Researcher: The target is a GNAT family acetyltransferase from Vibrio: MTMEWLPAEDKHFARVLTRTNMTPYYDKYGIHWDDEMFDESWLHFDNFEIYNSGQRVGIVRFSHDDNAVYLRDLQIDAHHQNKGAGAATIHFAKQYCQQAAKSELRLRVFSDNPAKALYERLGFVTVGTDDSLIRMATPV

The starting binder is an antibody Fv: VH: QVKLQQSGAEFVKAGASVKLSCKTSGYSFTNYGMHWVKQSPGQGLEWIGEIDPGDGKTNYNQKFKGKATLTVDKSSSTAYMHLNSLTSEDSAVYYCTSVKFNYSSWGQGTTVTVSS VL: DIELTQSPLSLPVSLGDQASISCTSSQSPDDDDAFSFFHWYLQKPGQSPKLLIYTVSNLASGVPDRFSGSGSGTDFTLKISRVEAADLGIYFCSQLAPRSYTFGGGTKLEIK

Computed backbone of the complex, before any changes:
């Protein structure tokens, strides 16, 4: 397994993947998916494509503030899920956080999303809840 | 090295149109939003609009809808702004700027002078 | 629409003085489901604006550490610990948000 995280250039791939993976949660929790909001965030966030052995398998996207890096989006294509790409990408995110000189990595995840358990195994703890979303953080 | 090189000064008559250019180099053109900003003499900065260089989608400040039209040419990594129906109130320095949460680079500005 | 109110509009100083510039936003950049980013720019005479501080307090590349930014909620401050001649010009706060980019009215830092 040879993982690479490269600056993203394909907004359409990222939008479709994110919408596909997140629509079940959005529908369940009554949240409207907005292609335009995704497209606006694309212009502003630091966007990466995830490659495994030369194959594009997902995206990971960041922003940061004073103290923390925010993992805004981590999406793995369904055919490549549960094969370690998510965990490897969280390690990349911790390196990104260190390189940005931030002390904490933060994310939000739906409480019934299996990714929550992955984040817990990788050192994230719950720090709050906003409706259907759980805020998680780890020191870096 | 990131560079935003804008076209030269424009001296035009009221009622005319002008097309300004902003040629970029030193970064991936499609990875950053491109914005245009107006600076009138003695005034602050006014956002005109933004364009996504990857697909050409635009958003405009309501004040500039109908006045400005933003386009891009991906093959030359160049952004354009067309200003129509010029009046003396359009006389200003116009900047292109590429910006994200942690980054901003500005062109040198293009002065547009509109005469009656 | 986001509005940014800067104060003061003019800030006369002597070289070596400490300087402080305030900016108040009508909408906090800390909104959980929206993104927006608060930046500071310096425009020196005859030049285009240049990024000084991104996302409230982070120094842009090449910016000396006598500059600092702080703030939370809607109130933000730029400080210069010891003003040098190279710091003279107009300072703008800004807020980049979805379909919106707003600038403060500017603060002219000039010699007394």
């Amino acid at each position: 397994m040879t993982m690479e995280w490269l600056p993203a250039e394909d907004k359409h791939f990222a939008r479709v993947l994110t919408r596909t993976n997140m629509t079940p949660y959005y529908d369940k929790y009554g949240i409207h998916w907005d292609d335009e909001m995704f497209d606006e965030s694309w212009l502003h966030f630091d966007n990466f494509e995830i490659y495994n052995s030369g194959q594009r398998v997902g995206i990971v996207r960041f922003s940061h503030d004073d103290n923390a890096v925010y993992l805004r989006d981590l999406q793995i294509d369904a055919h490549h899920q549960n094969k370690g790409a998510g965990a490897a990408t969280i390690h990349f995110a911790k390196q990104y956080c260190q390189q940005a000189a931030k002390s904490e990595l933060r994310l939000r995840v739906f409480s019934d999303n299996p990714a929550k358990a992955l984040y817990e195994r990788l050192g994230f703890v719950t720090v709050g809840t906003d409706d259907s979303l759980i805020r998680m953080a780890t020191p870096v | 090295q990131v560079k935003l090189q804008q076209s030269g000064a424009e001296f035009v008559k009221a009622g005319a149109s002008v097309k300004l250019s902003c040629k970029t180099s030193g970064y991936s053109f499609t990875n950053y939003g491109m914005h245009w900003v107006k600076q009138s003499p003695g005034q602050g900065l006014e956002w005109i609009g933004e364009i996504d260089p990857g697909d050409g989608k635009t958003n405009y400040n309501q004040k500039f809808k109908g006045k400005a039209t933003l386009t891009v040419d991906k093959s030359s990594s160049t952004a354009y702004m067309h200003l129509n129906s010029l009046t003396s109130e359009d006389s200003a320095v116009y900047y292109c700027t590429s910006v994200k949460f942690n980054y901003s680079s500005w062109g040198q500005g293009t002065t547009v002078t509109v005469s009656s | 629409d986001i509005e940014l109110t800067q104060s003061p509009l003019s800030l006369p100083v002597s070289l070596g003085d400490q300087a402080s510039i305030s900016c108040t936003s009508s909408q906090s950049p800390d909104d959980d489901d929206a993104f927006s980013f608060f930046h500071w720019y310096l425009q020196k005479p005859g030049q285009s604006p240049k990024l000084l501080i991104y996302t409230v307090s982070n120094l842009a590349s090449g910016v000396p550490d006598r500059f600092s930014g702080s703030g939370s909620g809607t109130d933000f401050t730029l400080k210069i610990s010891r003003v040098e001649a190279a710091d003279l010009g107009i300072y703008f706060c800004s807020q980049l948000a979805p379909r919106s980019y707003t600038f403060g009215g500017g603060t002219k830092l000039e010699i007394k």

How does it sit?

Modeller: The structures and binding effects I describe are all computed predictions, not measurements. H: and L: mark the heavy and light chains, target residues carry no prefix, and numbering is sequential along each chain.

The Fv covers an acidic helical stretch of the target from M37 to H44. L:F35 lies along it, H:K100, L:F37 and L:L96 gather around H44, and L:P98 and L:R99 meet E40. H:F101 rests against D46, S63 and H64. Further out, H:D52 and H:D55 form salt bridges with K11, L:D33 pairs with R108, and CDR-L2 reaches D66 and K102.

Researcher: What does L:L96Y do in CDR-L3?

Modeller: It ranks lower than the start, which stays the parent, the design to beat. The leucine packs against H44, while the tyrosine design has no reliable pose. I infer that a larger, rigid ring fits poorly there.

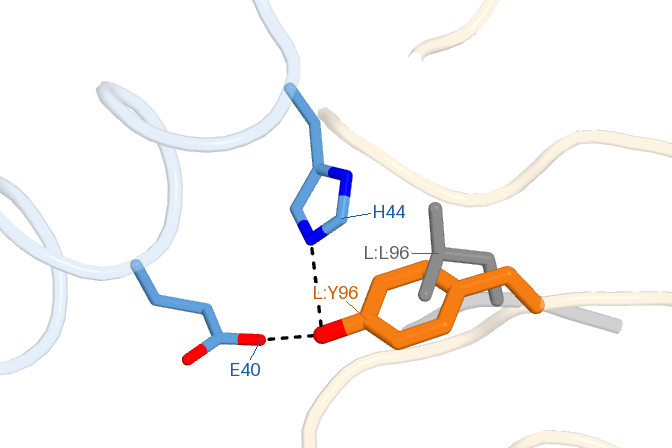
L:L96Y beside target E40 and H44, with the old side chain gray, the new one orange and target residues blue. Dashes in these pictures mark polar contacts in a single prediction; the text follows the consensus of the predictions, so the two can differ.

Researcher: And H:G33N with H:N102S and L:L96I?

Modeller: That design ranks far lower. In the parent, H:G33 grazes L43, H:N102 grazes H64 and L:L96 sits against H44. A polar amide beside L43 or a differently branched side chain beside H44 could be unfavorable, but the pose is too uncertain to say.

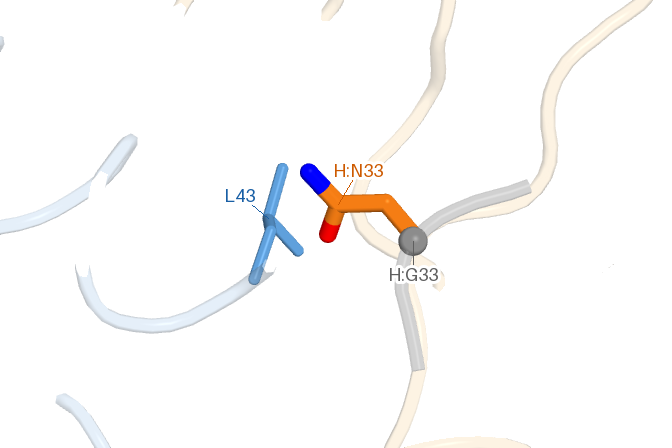
H:G33N near target L43, laid onto the earlier design's pose.

Researcher: What about H:D52E and H:D55A in CDR-H2?

Modeller: Together they rank far lower, with no dependable placement. Both aspartates pair with K11, and H:D52 also packs against L43. Alanine removes one charge and glutamate extends the other. Disrupting that pairing may outweigh any relief from the repulsion between H:D55 and D39.

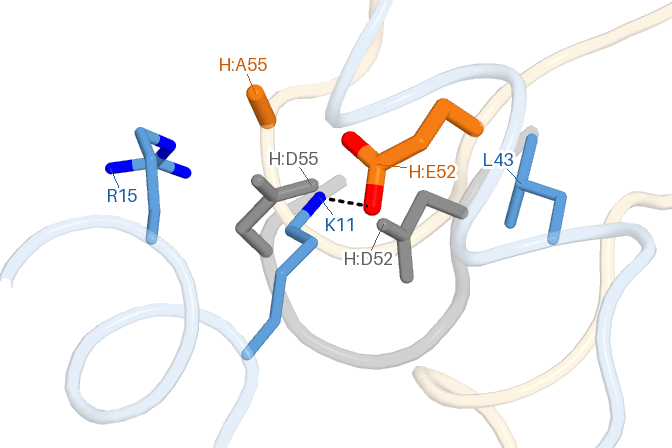
H:D52E and H:D55A with target K11, R15 and L43.

Researcher: How do H:F101Y, L:F35E and L:L96N fare?

Modeller: Far lower than the parent, and the pose is unresolved. L:F35 covers M37, E40, S41, H44 and F45, so glutamate would trade broad packing for a negative charge near E40. The design also makes the contact with H44 polar and adds a hydroxyl to the ring beside H64, so the causes are entangled.

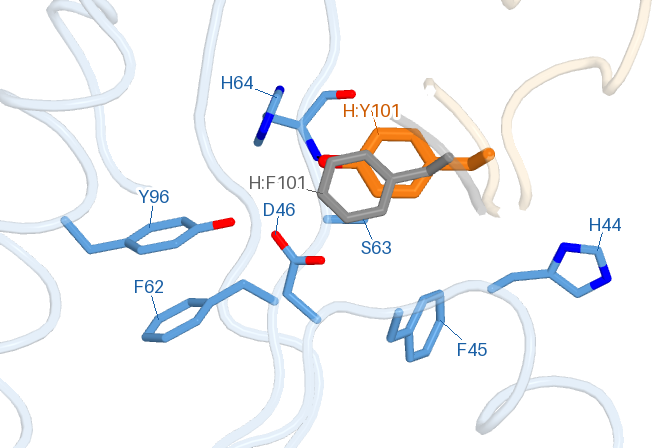
H:F101Y among target H44, F45, D46, S63 and H64.

Researcher: Suppose H:F101Y comes with H:D52F and H:K57R.

Modeller: This ranks far lower too. H:K57 only skims E36 and D39, and arginine keeps its charge, whereas phenylalanine at H:52 cannot form the salt bridge to K11. That loss is a plausible cause, though without a trustworthy pose I cannot clear the other mutations.

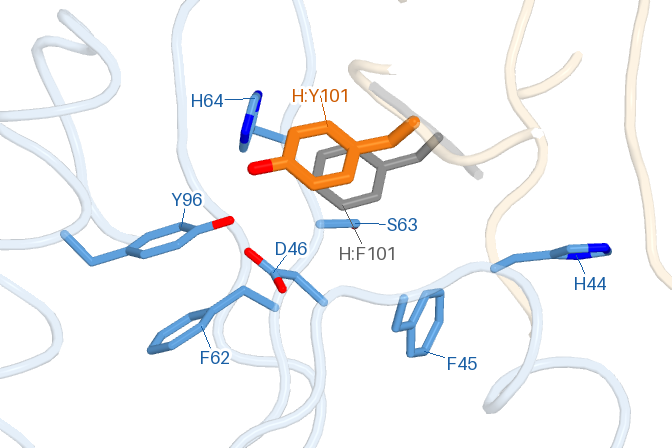
H:F101Y laid onto the earlier design's pose, near target D46, S63 and H64.

Researcher: What happens with H:D55E, H:F101G and L:D33P?

Modeller: The design drops far below the parent and has no convincing pose. It lengthens a partner of K11, removes the ring against H64 and gives up the salt bridge to R108. Glycine and proline also change loop flexibility, so several explanations remain open.

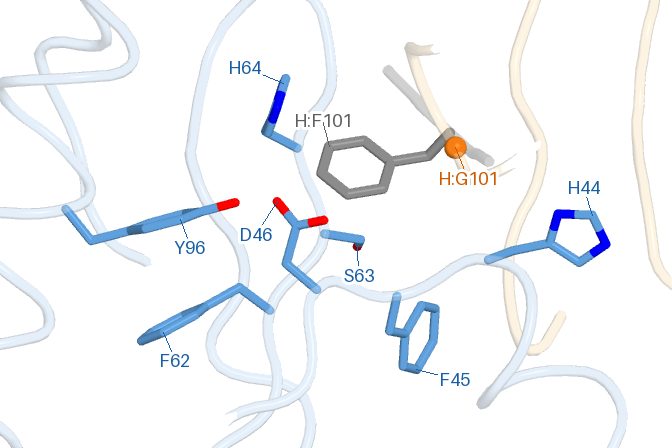
H:F101G with target F45, D46, S63 and H64.

Researcher: And H:K100N, H:F101P and L:T55I?

Modeller: They rank far lower, with the binding position unclear. H:K100 packs along L43 and H44 and hydrogen bonds to the F45 backbone. Asparagine may be too short for that, and an adjacent proline could reshape CDR-H3. L:T55 has only glancing contact with H64, D65 and D66 in the parent.

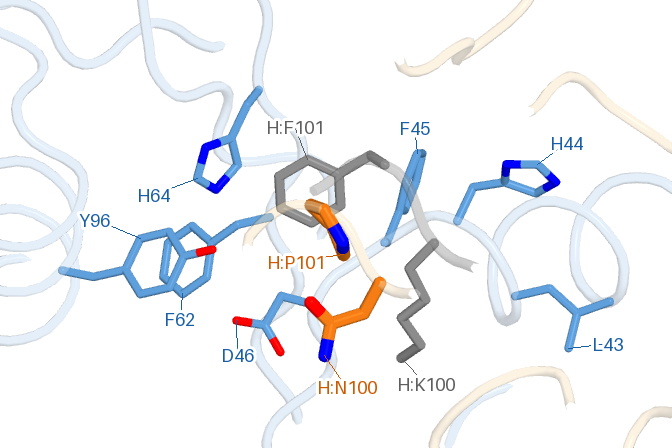
H:F101P and H:K100N near target L43, H44, F45 and H64.

Researcher: How about H:N31Y, H:K100L and L:R99M?

Modeller: Again the design ranks far lower, and no pose is credible. All these positions form hydrogen bonds in the parent: H:N31 to the A8 backbone, H:K100 to the F45 backbone, and L:R99 through its own backbone to E40. Methionine could keep that last bond, but the design also sheds positive charge against an acidic surface, which may matter.

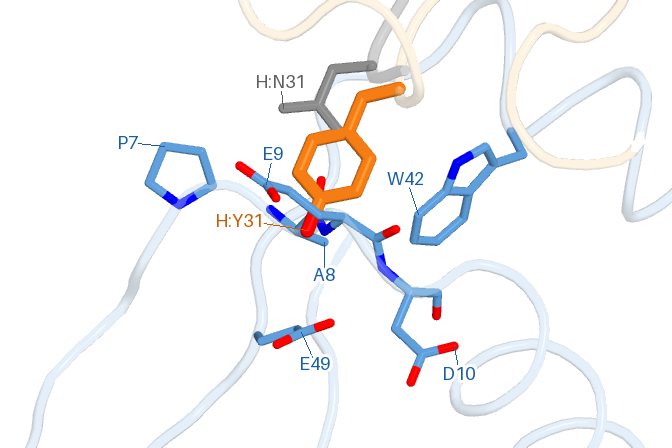
H:N31Y laid onto the earlier design's pose, beside target A8, E9 and W42.

Researcher: What do H:G33Y and L:V56H give?

Modeller: A far lower rank, without a settled pose. The glycine just reaches L43 and the valine packs against D66. Tyrosine could crowd the helix, but I cannot separate that from the histidine's effect.

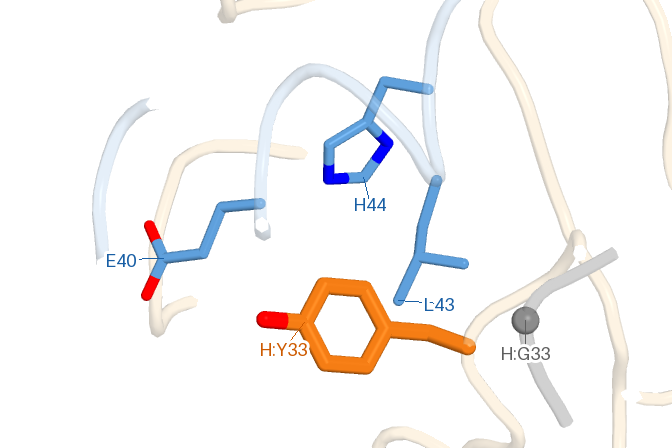
H:G33Y with target E40, L43 and H44.

Researcher: What do H:Y32L and L:R99F give?

Modeller: This pair ranks higher and becomes the parent. L:F99 keeps the arginine's packing and backbone hydrogen bond with E40, and spreads onto E36 and M37. H:32 goes from brushing L43 to no lasting contact.

Elsewhere, H:H35 gains a hydrogen bond to H44 and H:E50 packs against L43. Packing is lost between H:K100 and L43, L:F37 and H44, and L:P98 and E40. A ring against methionine is an appealing explanation, but neither mutation is isolated.

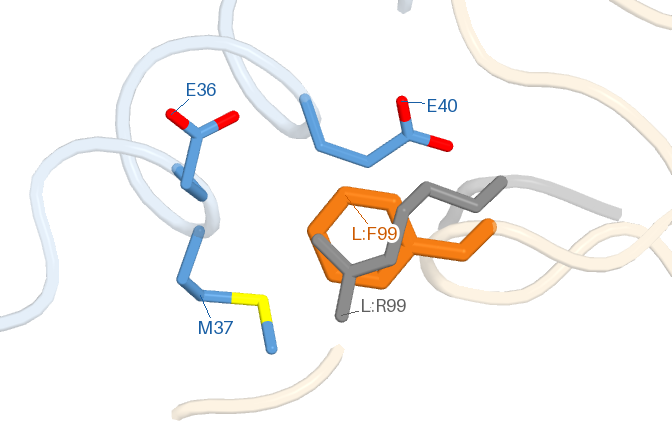
L:R99F with target E36, M37 and E40.

Researcher: From that parent, what about H:V99D and L:L96F?

Modeller: The result ranks far lower, and its placement is unreliable. H:V99 lightly touches H44 and L:L96 packs against it. The aromatic ring echoes the earlier tyrosine, although a partly buried aspartate could also be costly.

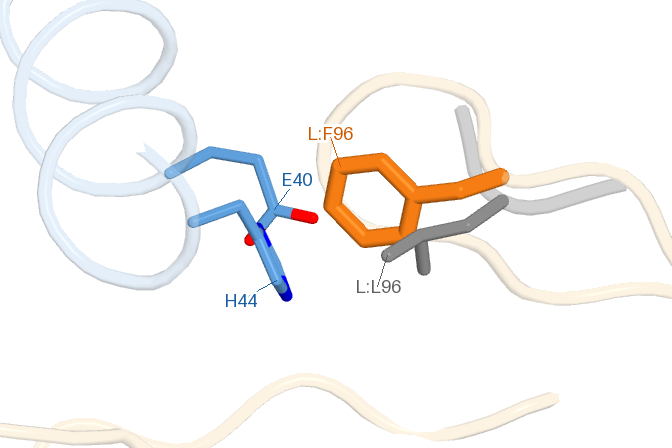
L:L96F laid onto the earlier design's pose, with target E40 and H44.

Researcher: And H:G33A alone, in CDR-H1?

Modeller: It ranks higher and is carried forward. Alanine turns a faint contact with L43 into real packing. The gap seems to suit a methyl group, while asparagine and tyrosine may have been too large, though both came with other mutations.

H:N59 and L:S57 regain hydrogen bonds to E40 and D66, and L:F37 returns to H44. The bond from H:H35 to H44 disappears, as does packing of H:F101 against F45.

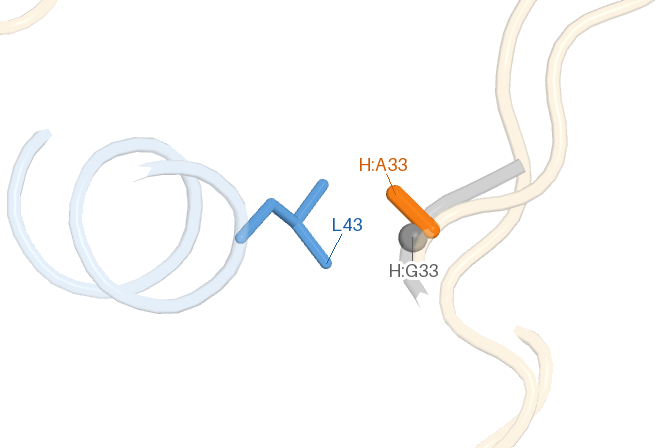
H:G33A beside target L43.

Researcher: What does H:F101S do in CDR-H3?

Modeller: It ranks about level with the parent, so it is not kept. Phenylalanine packs against D46 and H64, whereas serine meets S63 and H64 and hydrogen bonds to the H64 backbone. H:N102 also settles against H64, L:F37 reaches F45 and H:H35 bonds to H44 again, while L:V56 leaves D66. These polar and packing gains appear to offset the missing ring.

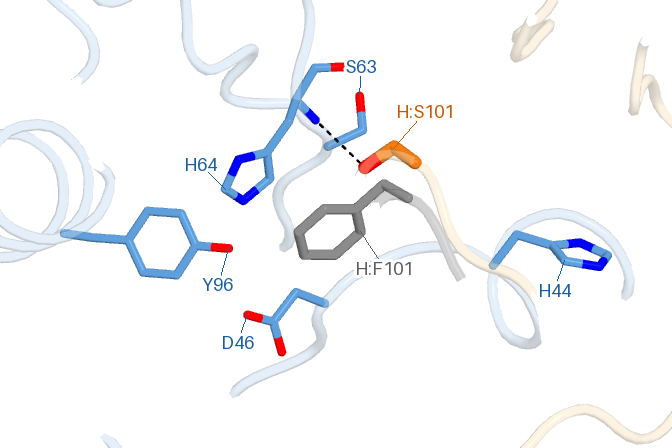
H:F101S with target D46, S63 and H64.

Researcher: And H:F101S combined with H:P53G and L:A97T?

Modeller: That ranks higher, and all three mutations enter the parent. Serine makes the same contacts as it does alone. H:53 makes no steady contact before or after, and L:97 still only grazes E40. H:N31 gains hydrogen bonds to the A8 backbone and W42, and H:H35 to H44, while H:N59 loses E40 and L:V56 loses D66.

Since serine alone is neutral, the gain seems to need one or both of its companions. Their own contacts do not explain it, though altered loop shape might.

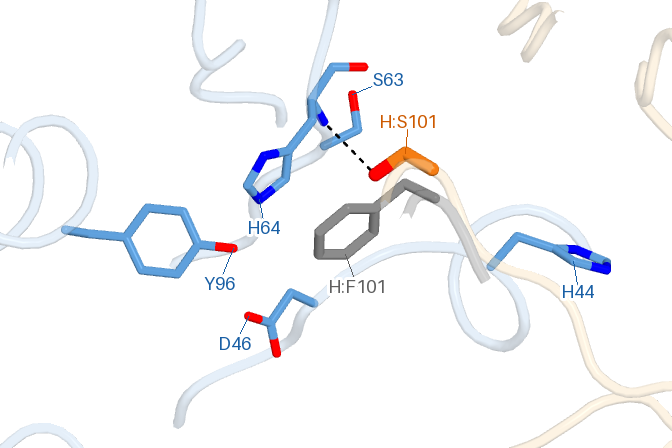
H:F101S in the combined design, with target D46, S63 and H64.

Researcher: How do H:L32P and L:T97I compare?

Modeller: They rank lower, so the parent stands. Proline loses the leucine's slight touch on L43, and isoleucine skims E40 as threonine does. H:K57 gains a salt bridge to D39, H:E50 packs against L43, and H:D55 no longer crowds D39. However, H:N31 loses its bonds to A8 and W42, perhaps because the neighboring proline bends CDR-H1.

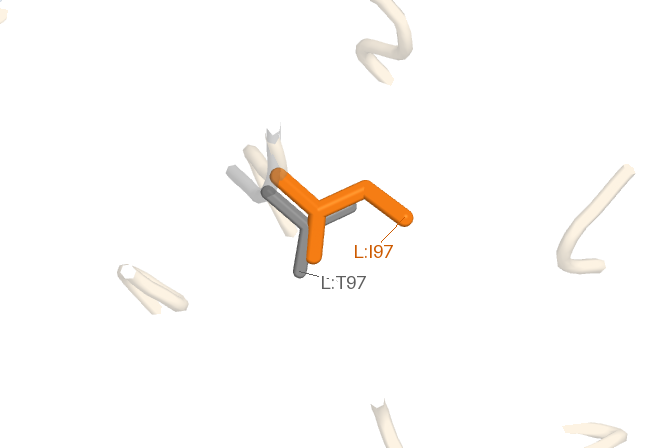
L:T97I, with no target residue close enough to be drawn.

Researcher: What about H:D52W and L:F99V?

Modeller: This design ranks far lower and cannot be placed with confidence. Tryptophan removes a salt bridge to K11 and adds bulk beside L43. Valine probably cannot span E36, M37 and E40 as phenylalanine does. Either could be responsible.

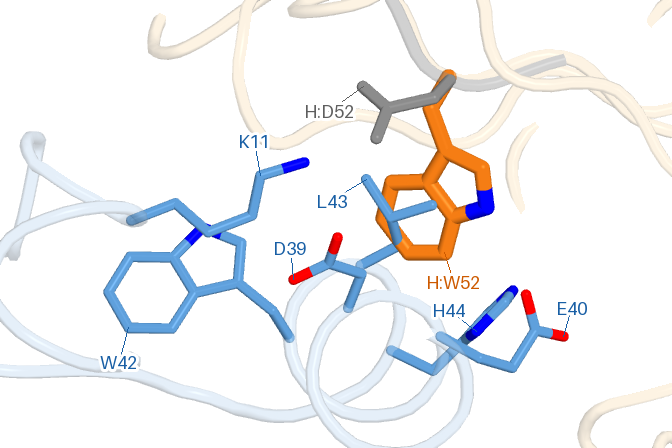
H:D52W laid onto the earlier design's pose, near target K11, D39 and L43.

Researcher: Which design is best overall?

Modeller: The one carrying H:Y32L, H:G33A, H:P53G, H:F101S, L:A97T and L:R99F. It ranks far higher than the start, with a confidently predicted interface: VH: QVKLQQSGAEFVKAGASVKLSCKTSGYSFTNLAMHWVKQSPGQGLEWIGEIDGGDGKTNYNQKFKGKATLTVDKSSSTAYMHLNSLTSEDSAVYYCTSVKSNYSSWGQGTTVTVSS VL: DIELTQSPLSLPVSLGDQASISCTSSQSPDDDDAFSFFHWYLQKPGQSPKLLIYTVSNLASGVPDRFSGSGSGTDFTLKISRVEAADLGIYFCSQLTPFSYTFGGGTKLEIK

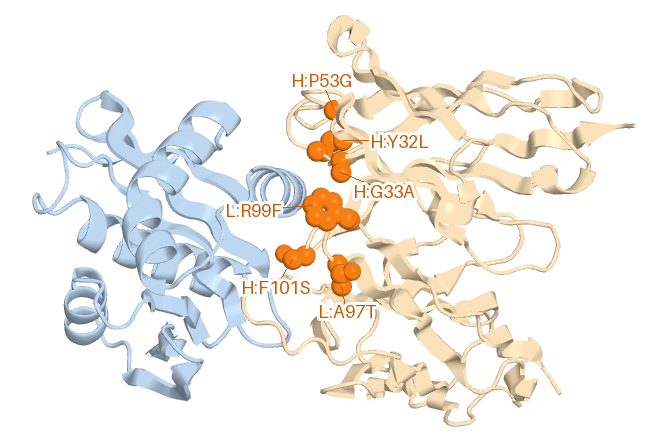
The whole final complex, with the target pale blue, the binder pale orange and side chains that differ from the start as orange spheres.

Researcher: So what does this target want from a binder?

Modeller: The predictions favor close packing along the helix: alanine at H:33 against L43, leucine at L:96 against H44, and phenylalanines at L:35 and L:99 covering the stretch from E36 to F45. Polar contacts surround these, with H:D52 and H:D55 at K11, H:K100 at the L43 and F45 backbone, H:N31 at A8 and W42, H:H35 at H44, and CDR-L2 at D65, D66 and K102. H:101 accepts either phenylalanine or serine.

They disfavor tyrosine at L:96. More tentatively, because the mutations come in groups, they argue against bulk at H:33, proline at H:32, and replacing L:F35, H:K100 or the aspartates facing K11.